# Designing a minibinder against a MIP18 family-like protein

The target is a MIP18 family-like domain-containing protein from Chloroflexota.

Target sequence: MNKTTWKITETHPRLAQKVEDCLRKVMDPELGMNVIELGLIREVIIEGVQAHVTMIFTSPFCPYAPRLLAACRTQVEQTLTMPTRISVGKEVWDRTFMEEDDAADWGLY

Starting binder: MTVRDVLRLLDYYEDVDASFAFIYLARAIRRLKRREPDPRVDRADRLLEEAMRRAQALASGLDADELYELYRSPRFREAIRDFFRRLREELR

Computed backbone of the complex, before any changes:
């Protein structure tokens, strides 16, 4: 079940698809699923000549989080060919954020 | 895994990197909650939820470098040690 629609989808739908495609390459090492499948990318906006990404994590104190933020920033920056900032969002992750809700039995231990 | 096993993890991780300990303890508590009802585990899970919300609030708006620095800060590490202490109390 998709829990978010990015602003970039409304303003630049072709670019939104490219961003989604590139971010599917970034894996969460805890769960072995990519950041799109897990619903970690909560917003993508283009404002003027800059992109802004809001990202969260499946656990509140994930030691991999700084590296994942950096990887996602780099992917979006390269894909959109514009300066990109990324920051941690306000939402606490929940399994219903996952792209496939039928994966509800997928093991968050 | 049992409540006693989680208490052993708390003892083991007292001297180890707190960030990794938090993740493994959170997973252990959630696994225990799914096994059988236990009031201690229910209270530990609520404590975990509180810790998750507080950690999220501290991290909100940070970039990668700022988040890395937060994880290393004395204030954040003390908050985690306090969480471990409270968790141990709930699981006794």
């Amino acid at each position: 079940m998709n829990k978010t629609t990015w602003k970039i989808t409304e303003t630049h739908p072709r670019l939104a698809q490219k961003v989604e495609d590139c971010l599917r390459k970034v894996m969460d090492p805890e769960l072995g699923m990519n950041v799109i499948e897990l619903g970690l990318i909560r917003e993508v906006i283009i404002e003027g000549v800059q992109a802004h990404v809001t990202m969260i994590f499946t656990s509140p104190f994930c030691p991999y989080a700084p590296r994942l933020l950096a990887a996602c920033r780099t992917q979006v920056e390269q894909t959109l060919t514009m300066p990109t900032r990324i920051s941690v969002g306000k939402e606490v992750w929940d399994r219903t954020f996952m792209e496939e809700d039928d994966a509800a039995d997928w093991g968050l231990y | 895994m049992t409540v006693r096993d989680v208490l052993r993890l708390l003892d083991y991780y007292e001297d180890v990197d707190a960030s990794f300990a938090f993740i493994y303890l959170a997973r252990a508590i959630r696994r225990l909650k799914r096994r059988e009802p236990d009031p201690r585990v229910d209270r530990a899970d609520r404590l975990l939820e509180e810790a998750m919300r507080r950690a999220q609030a501290l991290a909100s708006g940070l970039d990668a470098d700022e988040l890395y620095e937060l994880y290393r800060s004395p204030r954040f590490r003390e908050a985690i040690r306090d969480f471990f202490r409270r968790l141990r109390e709930e699981l006794r």

Every structure and outcome here reflects how a prediction model sees the interface, and none comes from the laboratory.

## Candidate 1

What happens to the starting binder with threonine in place of Arg30 in helix 2, plus alanine in place of Ser60 and isoleucine in place of Leu62 in the loop after helix 3?

Prediction: The candidate ranks worse, so the starting binder remains the working design. Position 30 trades a glancing contact with target Tyr109 for packing on target Leu108. Ala60 still meets target Lys90, and Ile62 keeps the backbone hydrogen bond to target Val88. These contacts do not explain the decline.

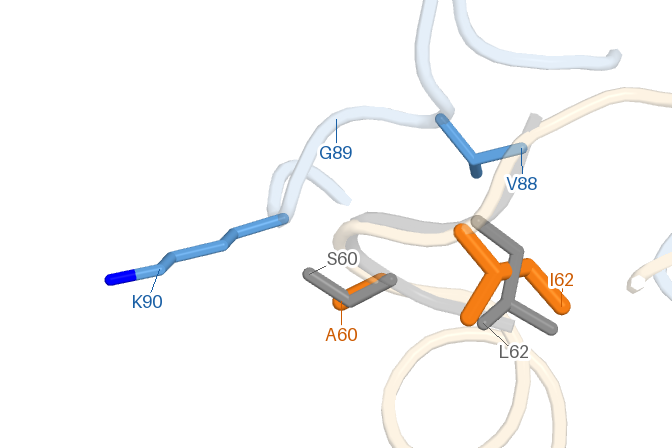
Alanine in place of Ser60 and isoleucine in place of Leu62 near target Val88, Gly89 and Lys90, with old side chains gray, new ones orange and target residues blue. Throughout, dashed lines are the polar contacts of just the one model drawn; only those that persist from model to model count as bonds in the text.

## Candidate 2

How does the binder fare with lysine in place of Arg53 (helix 3), alanine in place of Gly61 (loop) and aspartate in place of Tyr71 (helix 4)?

Prediction: Computed binding goes down sharply, and the binder cannot be placed reliably. In the working design, Arg53 only grazes target Val92, but Gly61 hydrogen-bonds to the target's Val88 backbone and Tyr71 lies against target Phe61 and Pro66. Alanine may restrict the loop, and a charged aspartate is a poor match for that nonpolar surface.

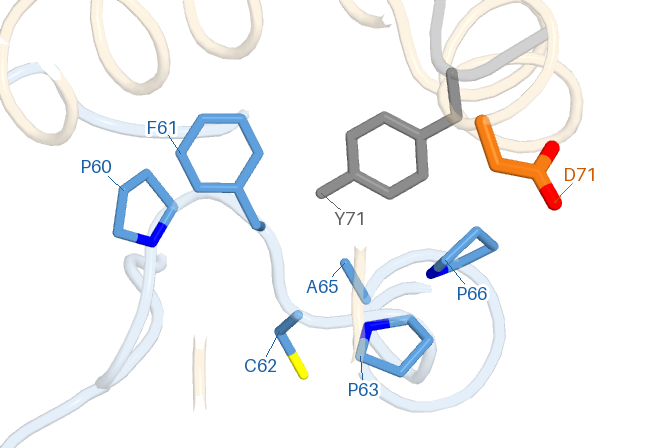
Aspartate in place of Tyr71, with target Phe61 and Pro66.

## Candidate 3

What follows from lysine in place of Arg31 (helix 2), proline in place of Ala59 (end of helix 3) and histidine in place of Tyr71?

Prediction: The set is expected to hurt badly, leaving no trustworthy model of the complex. Arg31 and Ala59 only brush target Tyr109 and Val88, respectively, but proline could distort the helix just before the loop that pairs with the target. Histidine also offers target Phe61 and Pro66 a smaller, more polar ring.

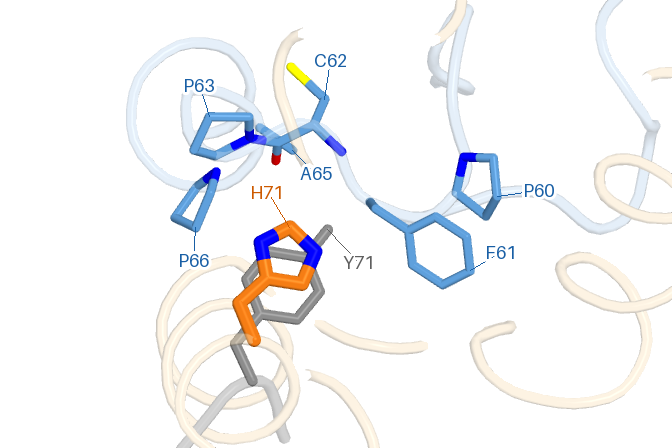
Histidine in place of Tyr71, with target Phe61 and Pro66.

## Candidate 4

What is the effect of leucine in place of Arg27 (helix 2) with isoleucine in place of Leu62?

Prediction: Predicted binding is reduced. Arg27's salt bridge to target Glu30 gives way to faint contacts with target Leu108 and Tyr109, and binder Ile23 loses Glu30 too. The missing charge pair is a plausible cause, although Ile62, which keeps its backbone bond, also appears in candidate 1.

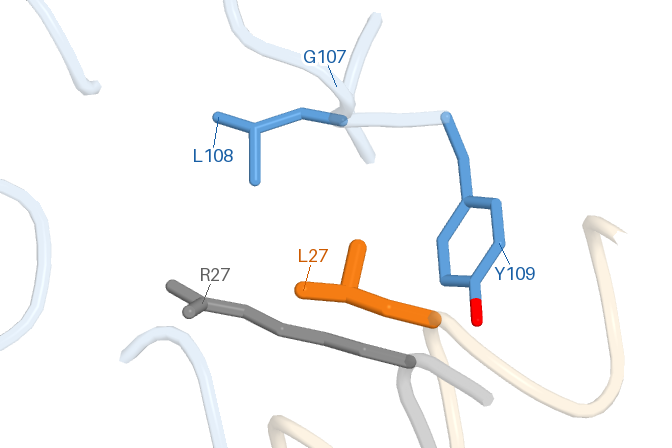
Leucine in place of Arg27 near target Leu108 and Tyr109, with the old binder overlaid on the new pose.

## Candidate 5

Consider tryptophan in place of Arg31, methionine in place of Leu62 and tyrosine in place of Phe76 (helix 5). What results?

Prediction: The ranking hardly moves, and the working design stands. Trp31 finds no lasting partner, while Met62 preserves the backbone bond to target Val88. Tyr76 still rests on target Phe61 and adds a hydrogen bond to the target's Pro60 backbone, without a net gain.

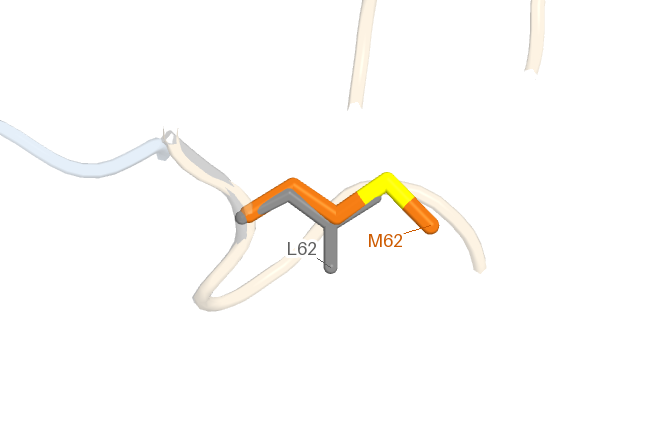
Methionine in place of Leu62, with no target residue near enough to draw.

## Candidate 6

How do serine in place of Gly61 and tyrosine in place of Leu67 (helix 4) affect the binder?

Prediction: The pair is computed to be highly unfavorable, with no dependable binding arrangement. Leu67 fits against target Ala65 and Pro66, where a rigid ring may be too bulky. As in candidate 2, the loop also loses the glycine that bonds to target Val88, and it may need that flexibility.

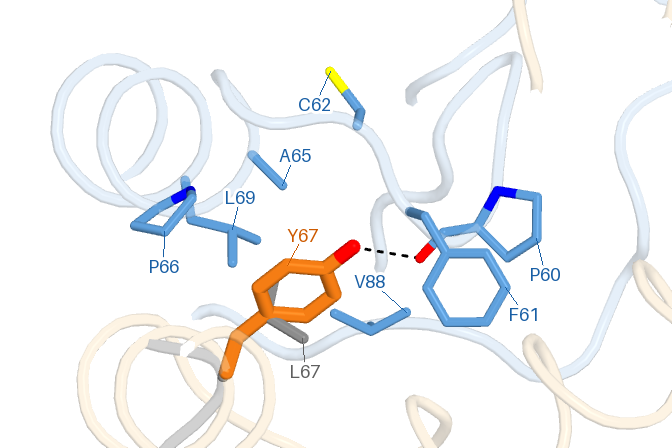
Tyrosine in place of Leu67, with target Ala65, Pro66 and Val88.

## Candidate 7

What comes of methionine in place of Phe20 (helix 2) and isoleucine in place of Ala59?

Prediction: Predicted binding is improved, and this becomes the working design. Where alanine hardly reaches target Val88, Ile59 nestles against both Val88 and Pro60, probably filling spare nonpolar space. Met20 gives up phenylalanine's packing on target Pro63 and skims target Glu30, while binder Phe22 loses target Pro60. Ile59 is the more evident explanation, but neither substitution is tested alone.

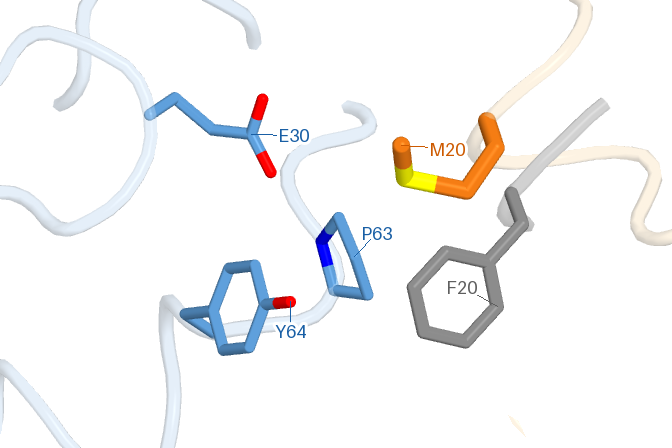
Methionine in place of Phe20, with target Glu30, Pro63 and Tyr64.

## Candidate 8

What happens with glycine in place of Ser19 (helix 2), alanine in place of Leu70 (helix 4) and alanine in place of Glu78 (helix 5)?

Prediction: The candidate ranks better, and all three substitutions are carried forward. Ser19 sits against target Pro63, whereas Gly19 only brushes target Phe61 and Pro63. Positions 70 and 78 have no stable target partner before or after. Binder Leu67 now reaches target Phe57, so smaller side chains may let the helices settle differently.

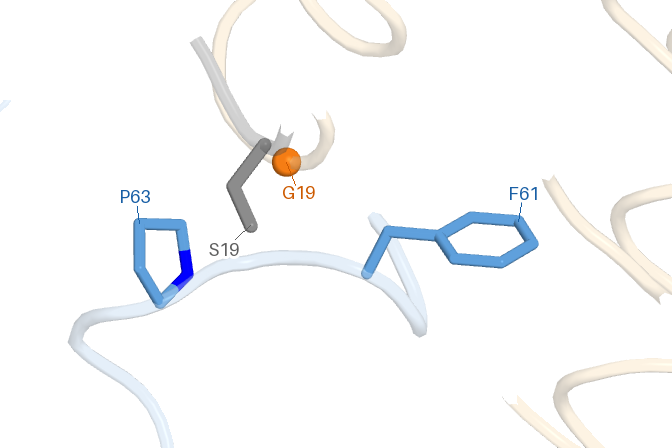
Glycine in place of Ser19, with target Phe61 and Pro63.

## Candidate 9

How does the binder respond to isoleucine in place of Phe22 (helix 2), phenylalanine in place of Ala64 (helix 4) and tryptophan in place of Phe76?

Prediction: Predicted binding is essentially unchanged, and the working design stays. Ile22 and Trp76 both maintain contact with target Phe61. Phe64 adds target Ala70 to alanine's partners, Pro66 and Leu69, and binder Met52 shifts from target Val92 to Phe61. These sites seem to accept nonpolar groups of different sizes.

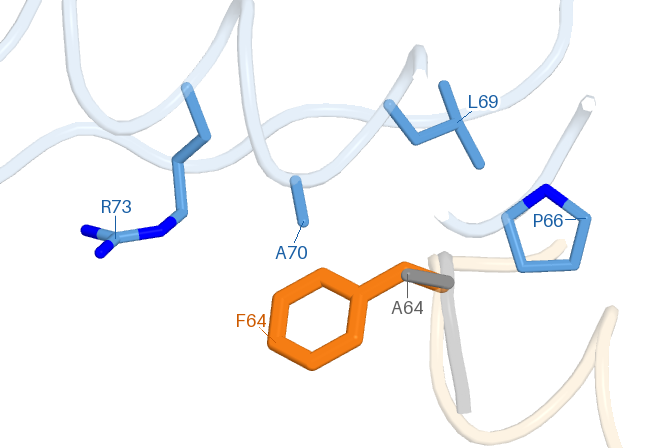
Phenylalanine in place of Ala64, with target Pro66, Leu69 and Ala70.

## Candidate 10

What do isoleucine in place of Arg30, leucine in place of Ile59 and methionine in place of Tyr71 do together?

Prediction: Computed binding goes down. By now, the working design's Tyr71 hydrogen-bonds to the backbone of target Pro60 and Cys62. Methionine packs on target Phe61 and Pro66 but has no hydroxyl to make those bonds. Leu59 keeps target Pro60 but loses Val88, and Ile30 loses target Tyr109, so any of the three could contribute.

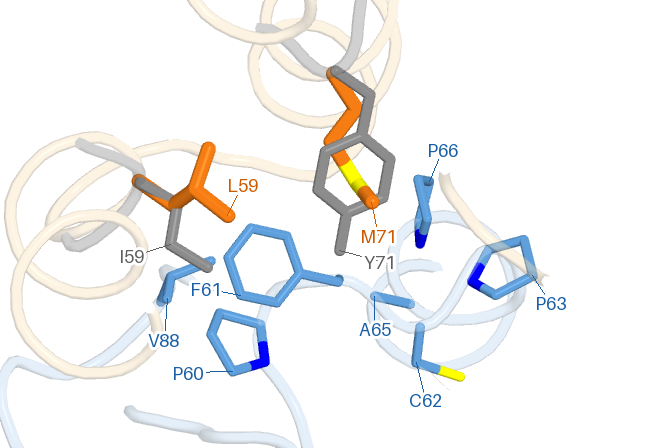
Methionine in place of Tyr71 and leucine in place of Ile59, with target Pro60, Phe61, Cys62, Pro66 and Val88.

## Candidate 11

Take glutamine in place of Ser60, tyrosine in place of Leu62 and methionine in place of Leu67. Where does this rank?

Prediction: It ranks about level with the working design, which is retained. Gln60 still meets target Lys90, and Tyr62 keeps the backbone bond. Met67 holds target Phe57 and Pro66 while exchanging Ala65 and Leu69 for Val88. A flexible nonpolar chain appears to be a workable stand-in for leucine.

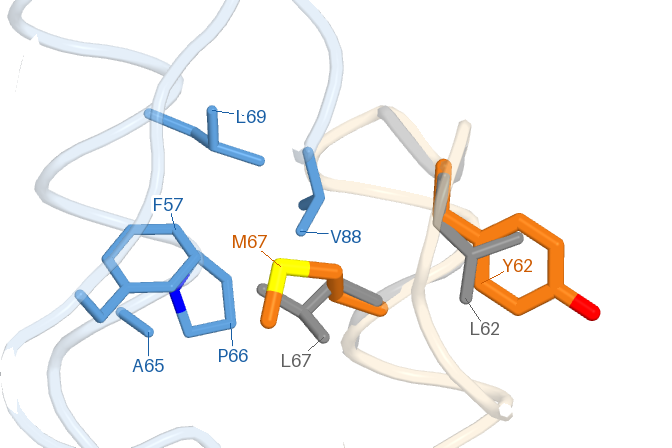
Methionine in place of Leu67 and tyrosine in place of Leu62, with target Phe57, Pro66 and Val88.

## Candidate 12

What results from tryptophan in place of Leu62 and glutamine in place of Ile80 (helix 5)?

Prediction: The pair is expected to hurt. Trp62 retains the backbone bond and Gln80 still touches target Phe61, though a polar amide probably suits that ring less well than isoleucine. Binder Tyr71 loses its packing on target Cys62. Gains elsewhere, including a salt bridge from binder Asp65 to target Arg73, do not compensate.

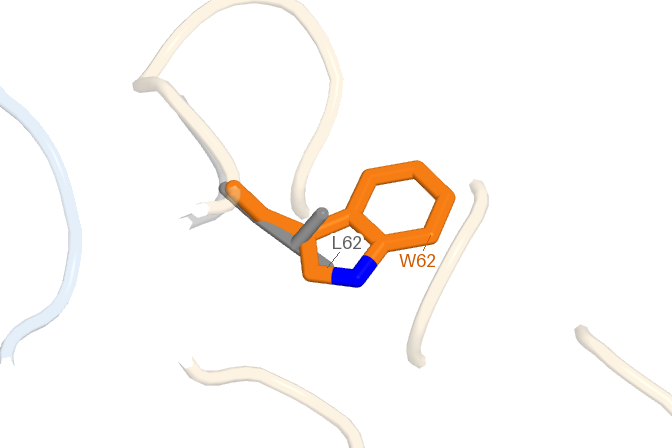
Tryptophan in place of Leu62, with no target residue within drawing range.

## Candidate 13

What is the outcome of methionine in place of Arg34 (helix 2), lysine in place of Arg53 and asparagine in place of Gln56 (helix 3)?

Prediction: This candidate ranks worse. Gln56 hydrogen-bonds to the target's Gly89 backbone and lies along its Glu91 and Val92. Asparagine, one carbon shorter, loses the bond and makes only light contacts. Met34 and Lys53 have no consistent partners. Removing Arg34's positive charge from beside target Arg95 should relieve repulsion, so the shortened amide is the likelier cause.

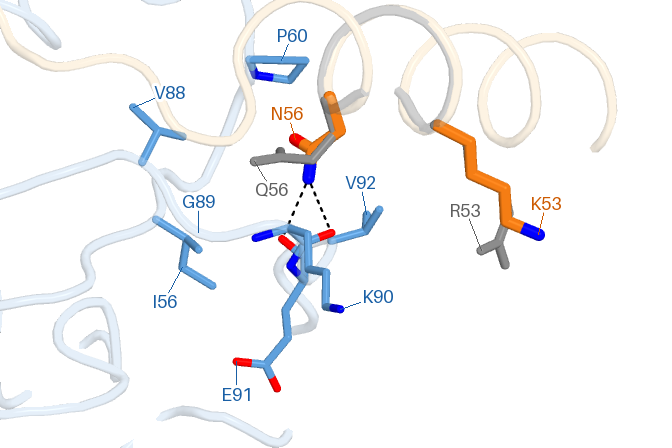
Asparagine in place of Gln56 and lysine in place of Arg53, with target Gly89, Glu91 and Val92.

## Candidate 14

How does the binder fare with arginine in place of Glu49 and glycine in place of Ala55 (both helix 3), plus glutamate in place of Tyr68 (helix 4)?

Prediction: Computed binding goes up, making this the working design. Position 49 has no regular target contact either way, and Glu68 packs on target Pro66 as tyrosine does. Gly55 touches target Pro60 and Phe61 more lightly than alanine, while binder Ala79 gains Phe61. Removing a methyl group may give that ring room, though the contacts leave the cause uncertain.

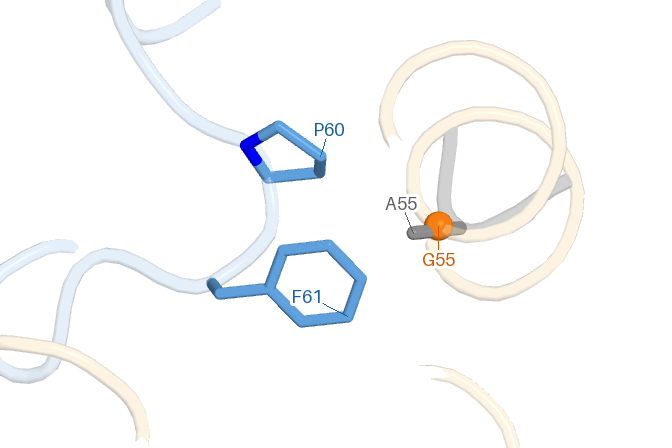
Glycine in place of Ala55, with target Pro60 and Phe61.

## Candidate 15

What follows from alanine in place of Ser60, valine in place of Ala64 and methionine in place of Phe76?

Prediction: The set is computed to be about neutral and is not kept. Ala60 stays on target Lys90 and Met76 on target Phe61, suggesting that neither the hydroxyl nor the ring is essential. Val64 extends from target Leu69 to Ala70, while binder Leu67 loses Leu69.

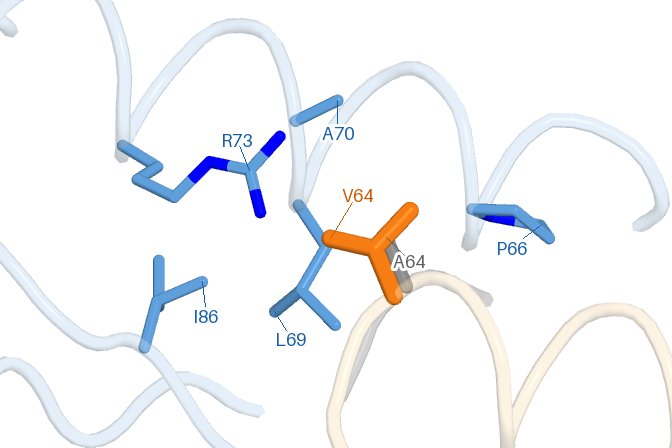
Valine in place of Ala64, with target Leu69 and Ala70.

## Candidate 16

What if valine in place of Ala64 and methionine in place of Phe76 come with methionine in place of Ile80?

Prediction: Predicted binding is again little changed, so the working design stands. Val64 reaches target Leu69 and Ala70 as before, and both methionines rest against target Phe61. Nonpolar character seems to matter more than exact shape on this side of the ring.

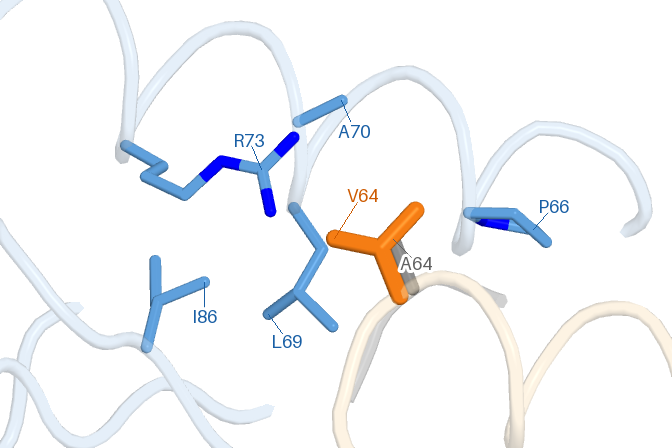
Valine in place of Ala64, beside target Pro66, Leu69 and Ala70.

## Candidate 17

What happens with arginine in place of Leu67, glutamate in place of Ala79 (helix 5) and threonine in place of Ile80?

Prediction: Predicted binding is greatly reduced. Arg67 loses target Phe57 and takes over the hydrogen bonds to the target's Pro60 and Cys62 backbone, which binder Tyr71 gives up. Glu79 and Thr80 still touch target Phe61. Contacts largely persist, but placing charged and polar groups against nonpolar surfaces probably costs the water they would otherwise bind.

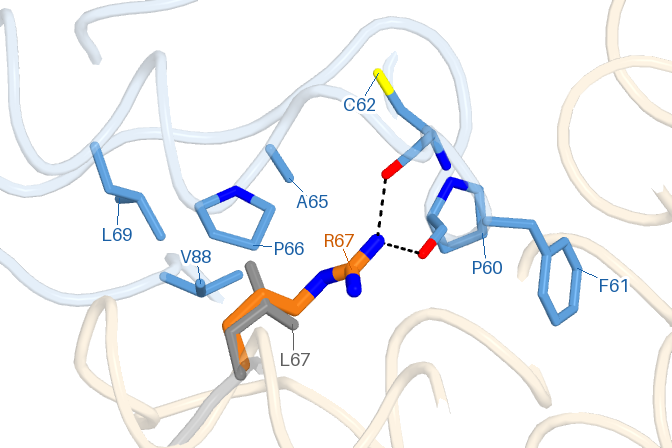
Arginine in place of Leu67, with target Pro60, Cys62, Pro66 and Leu69.

## Candidate 18

What is the effect of methionine in place of Leu48 (helix 3) with glutamate in place of Gln56?

Prediction: The pair is computed to be unfavorable. Position 48 makes no sustained target contact with either side chain. Glu56 packs on target Lys90 and Val92 but loses the bond to the target's Gly89 backbone, and binder Leu67 loses target Phe57. Glutamate has glutamine's length without its hydrogen-bond donor, which may explain the decline.

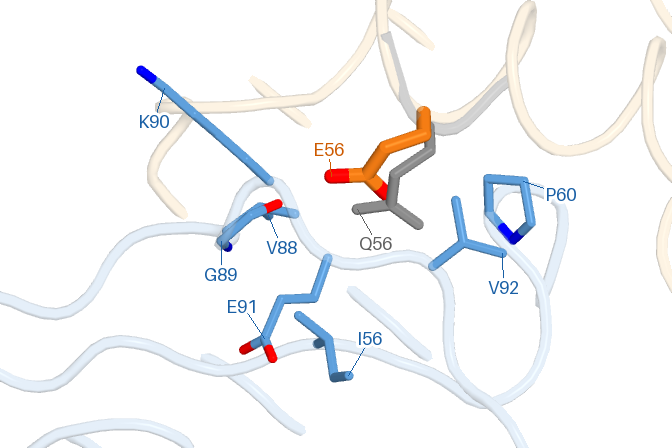
Glutamate in place of Gln56, with target Gly89, Lys90 and Val92.

## Candidate 19

How do isoleucine in place of Asp17 (loop before helix 2), leucine in place of Tyr71 and methionine in place of Ile80 fare?

Prediction: Together they rank worse. Ile17 loses a marginal contact with target Pro63, and Met80 stays on target Phe61. Leu71 keeps only target Pro66, giving up tyrosine's hydrogen bonds and its packing on target Cys62 and Ala65. Since Met80 is tolerated in candidate 16, losing the tyrosine is the leading explanation.

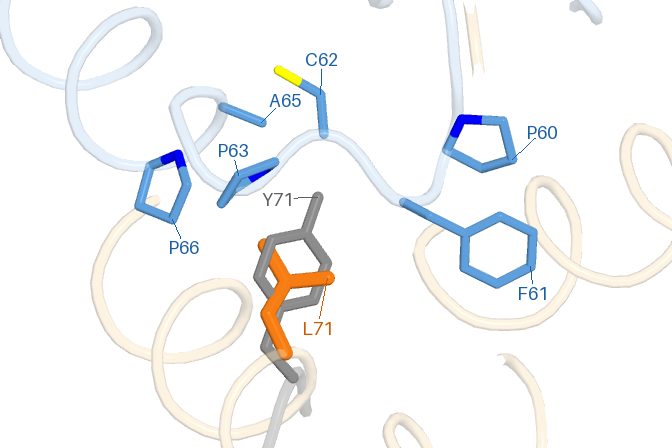
Leucine in place of Tyr71, with target Pro60, Cys62, Ala65 and Pro66.

## The resulting design

The best design is candidate 14, which includes the substitutions of candidates 7 and 8. It ranks far better than the starting binder, and its interface is predicted with confidence.

Final sequence: MTVRDVLRLLDYYEDVDAGMAFIYLARAIRRLKRREPDPRVDRADRLLREAMRRGQALISGLDADELEEAYRSPRFRAAIRDFFRRLREELR

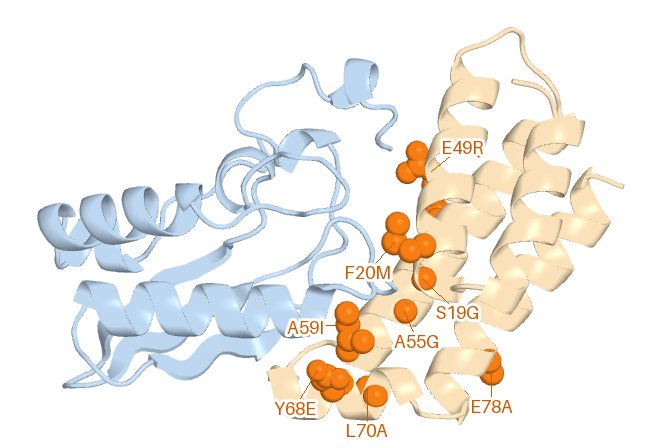
The final complex, with the target pale blue, the binder pale orange and side chains that differ from the start as orange spheres.

## What this target wants

The predictions favor a nonpolar cradle for the target's Pro60 and Phe61, built from binder Phe22, Met52, Ile59, Phe76, Ala79 and Ile80. The best design has glycine nearby at 19 and 55. Binder position 67 suits leucine or methionine against target Phe57 and Pro66.

They also favor hydrogen bonds to the target's backbone: binder Tyr71 to Pro60 and Cys62, binder Gln56 to Gly89, and the main chain of binder Gly61 and Leu62 to Val88. Every candidate that replaces Tyr71, Gln56 or Gly61 ranks worse. Binder positions 60, 64 and 76 accept more variety, without a computed gain.

The predictions argue against proline at binder position 59, tyrosine or arginine at 67, polar side chains at 79 and 80, and leucine at 27. Because substitutions always come in groups, each of these single-position preferences is an inference.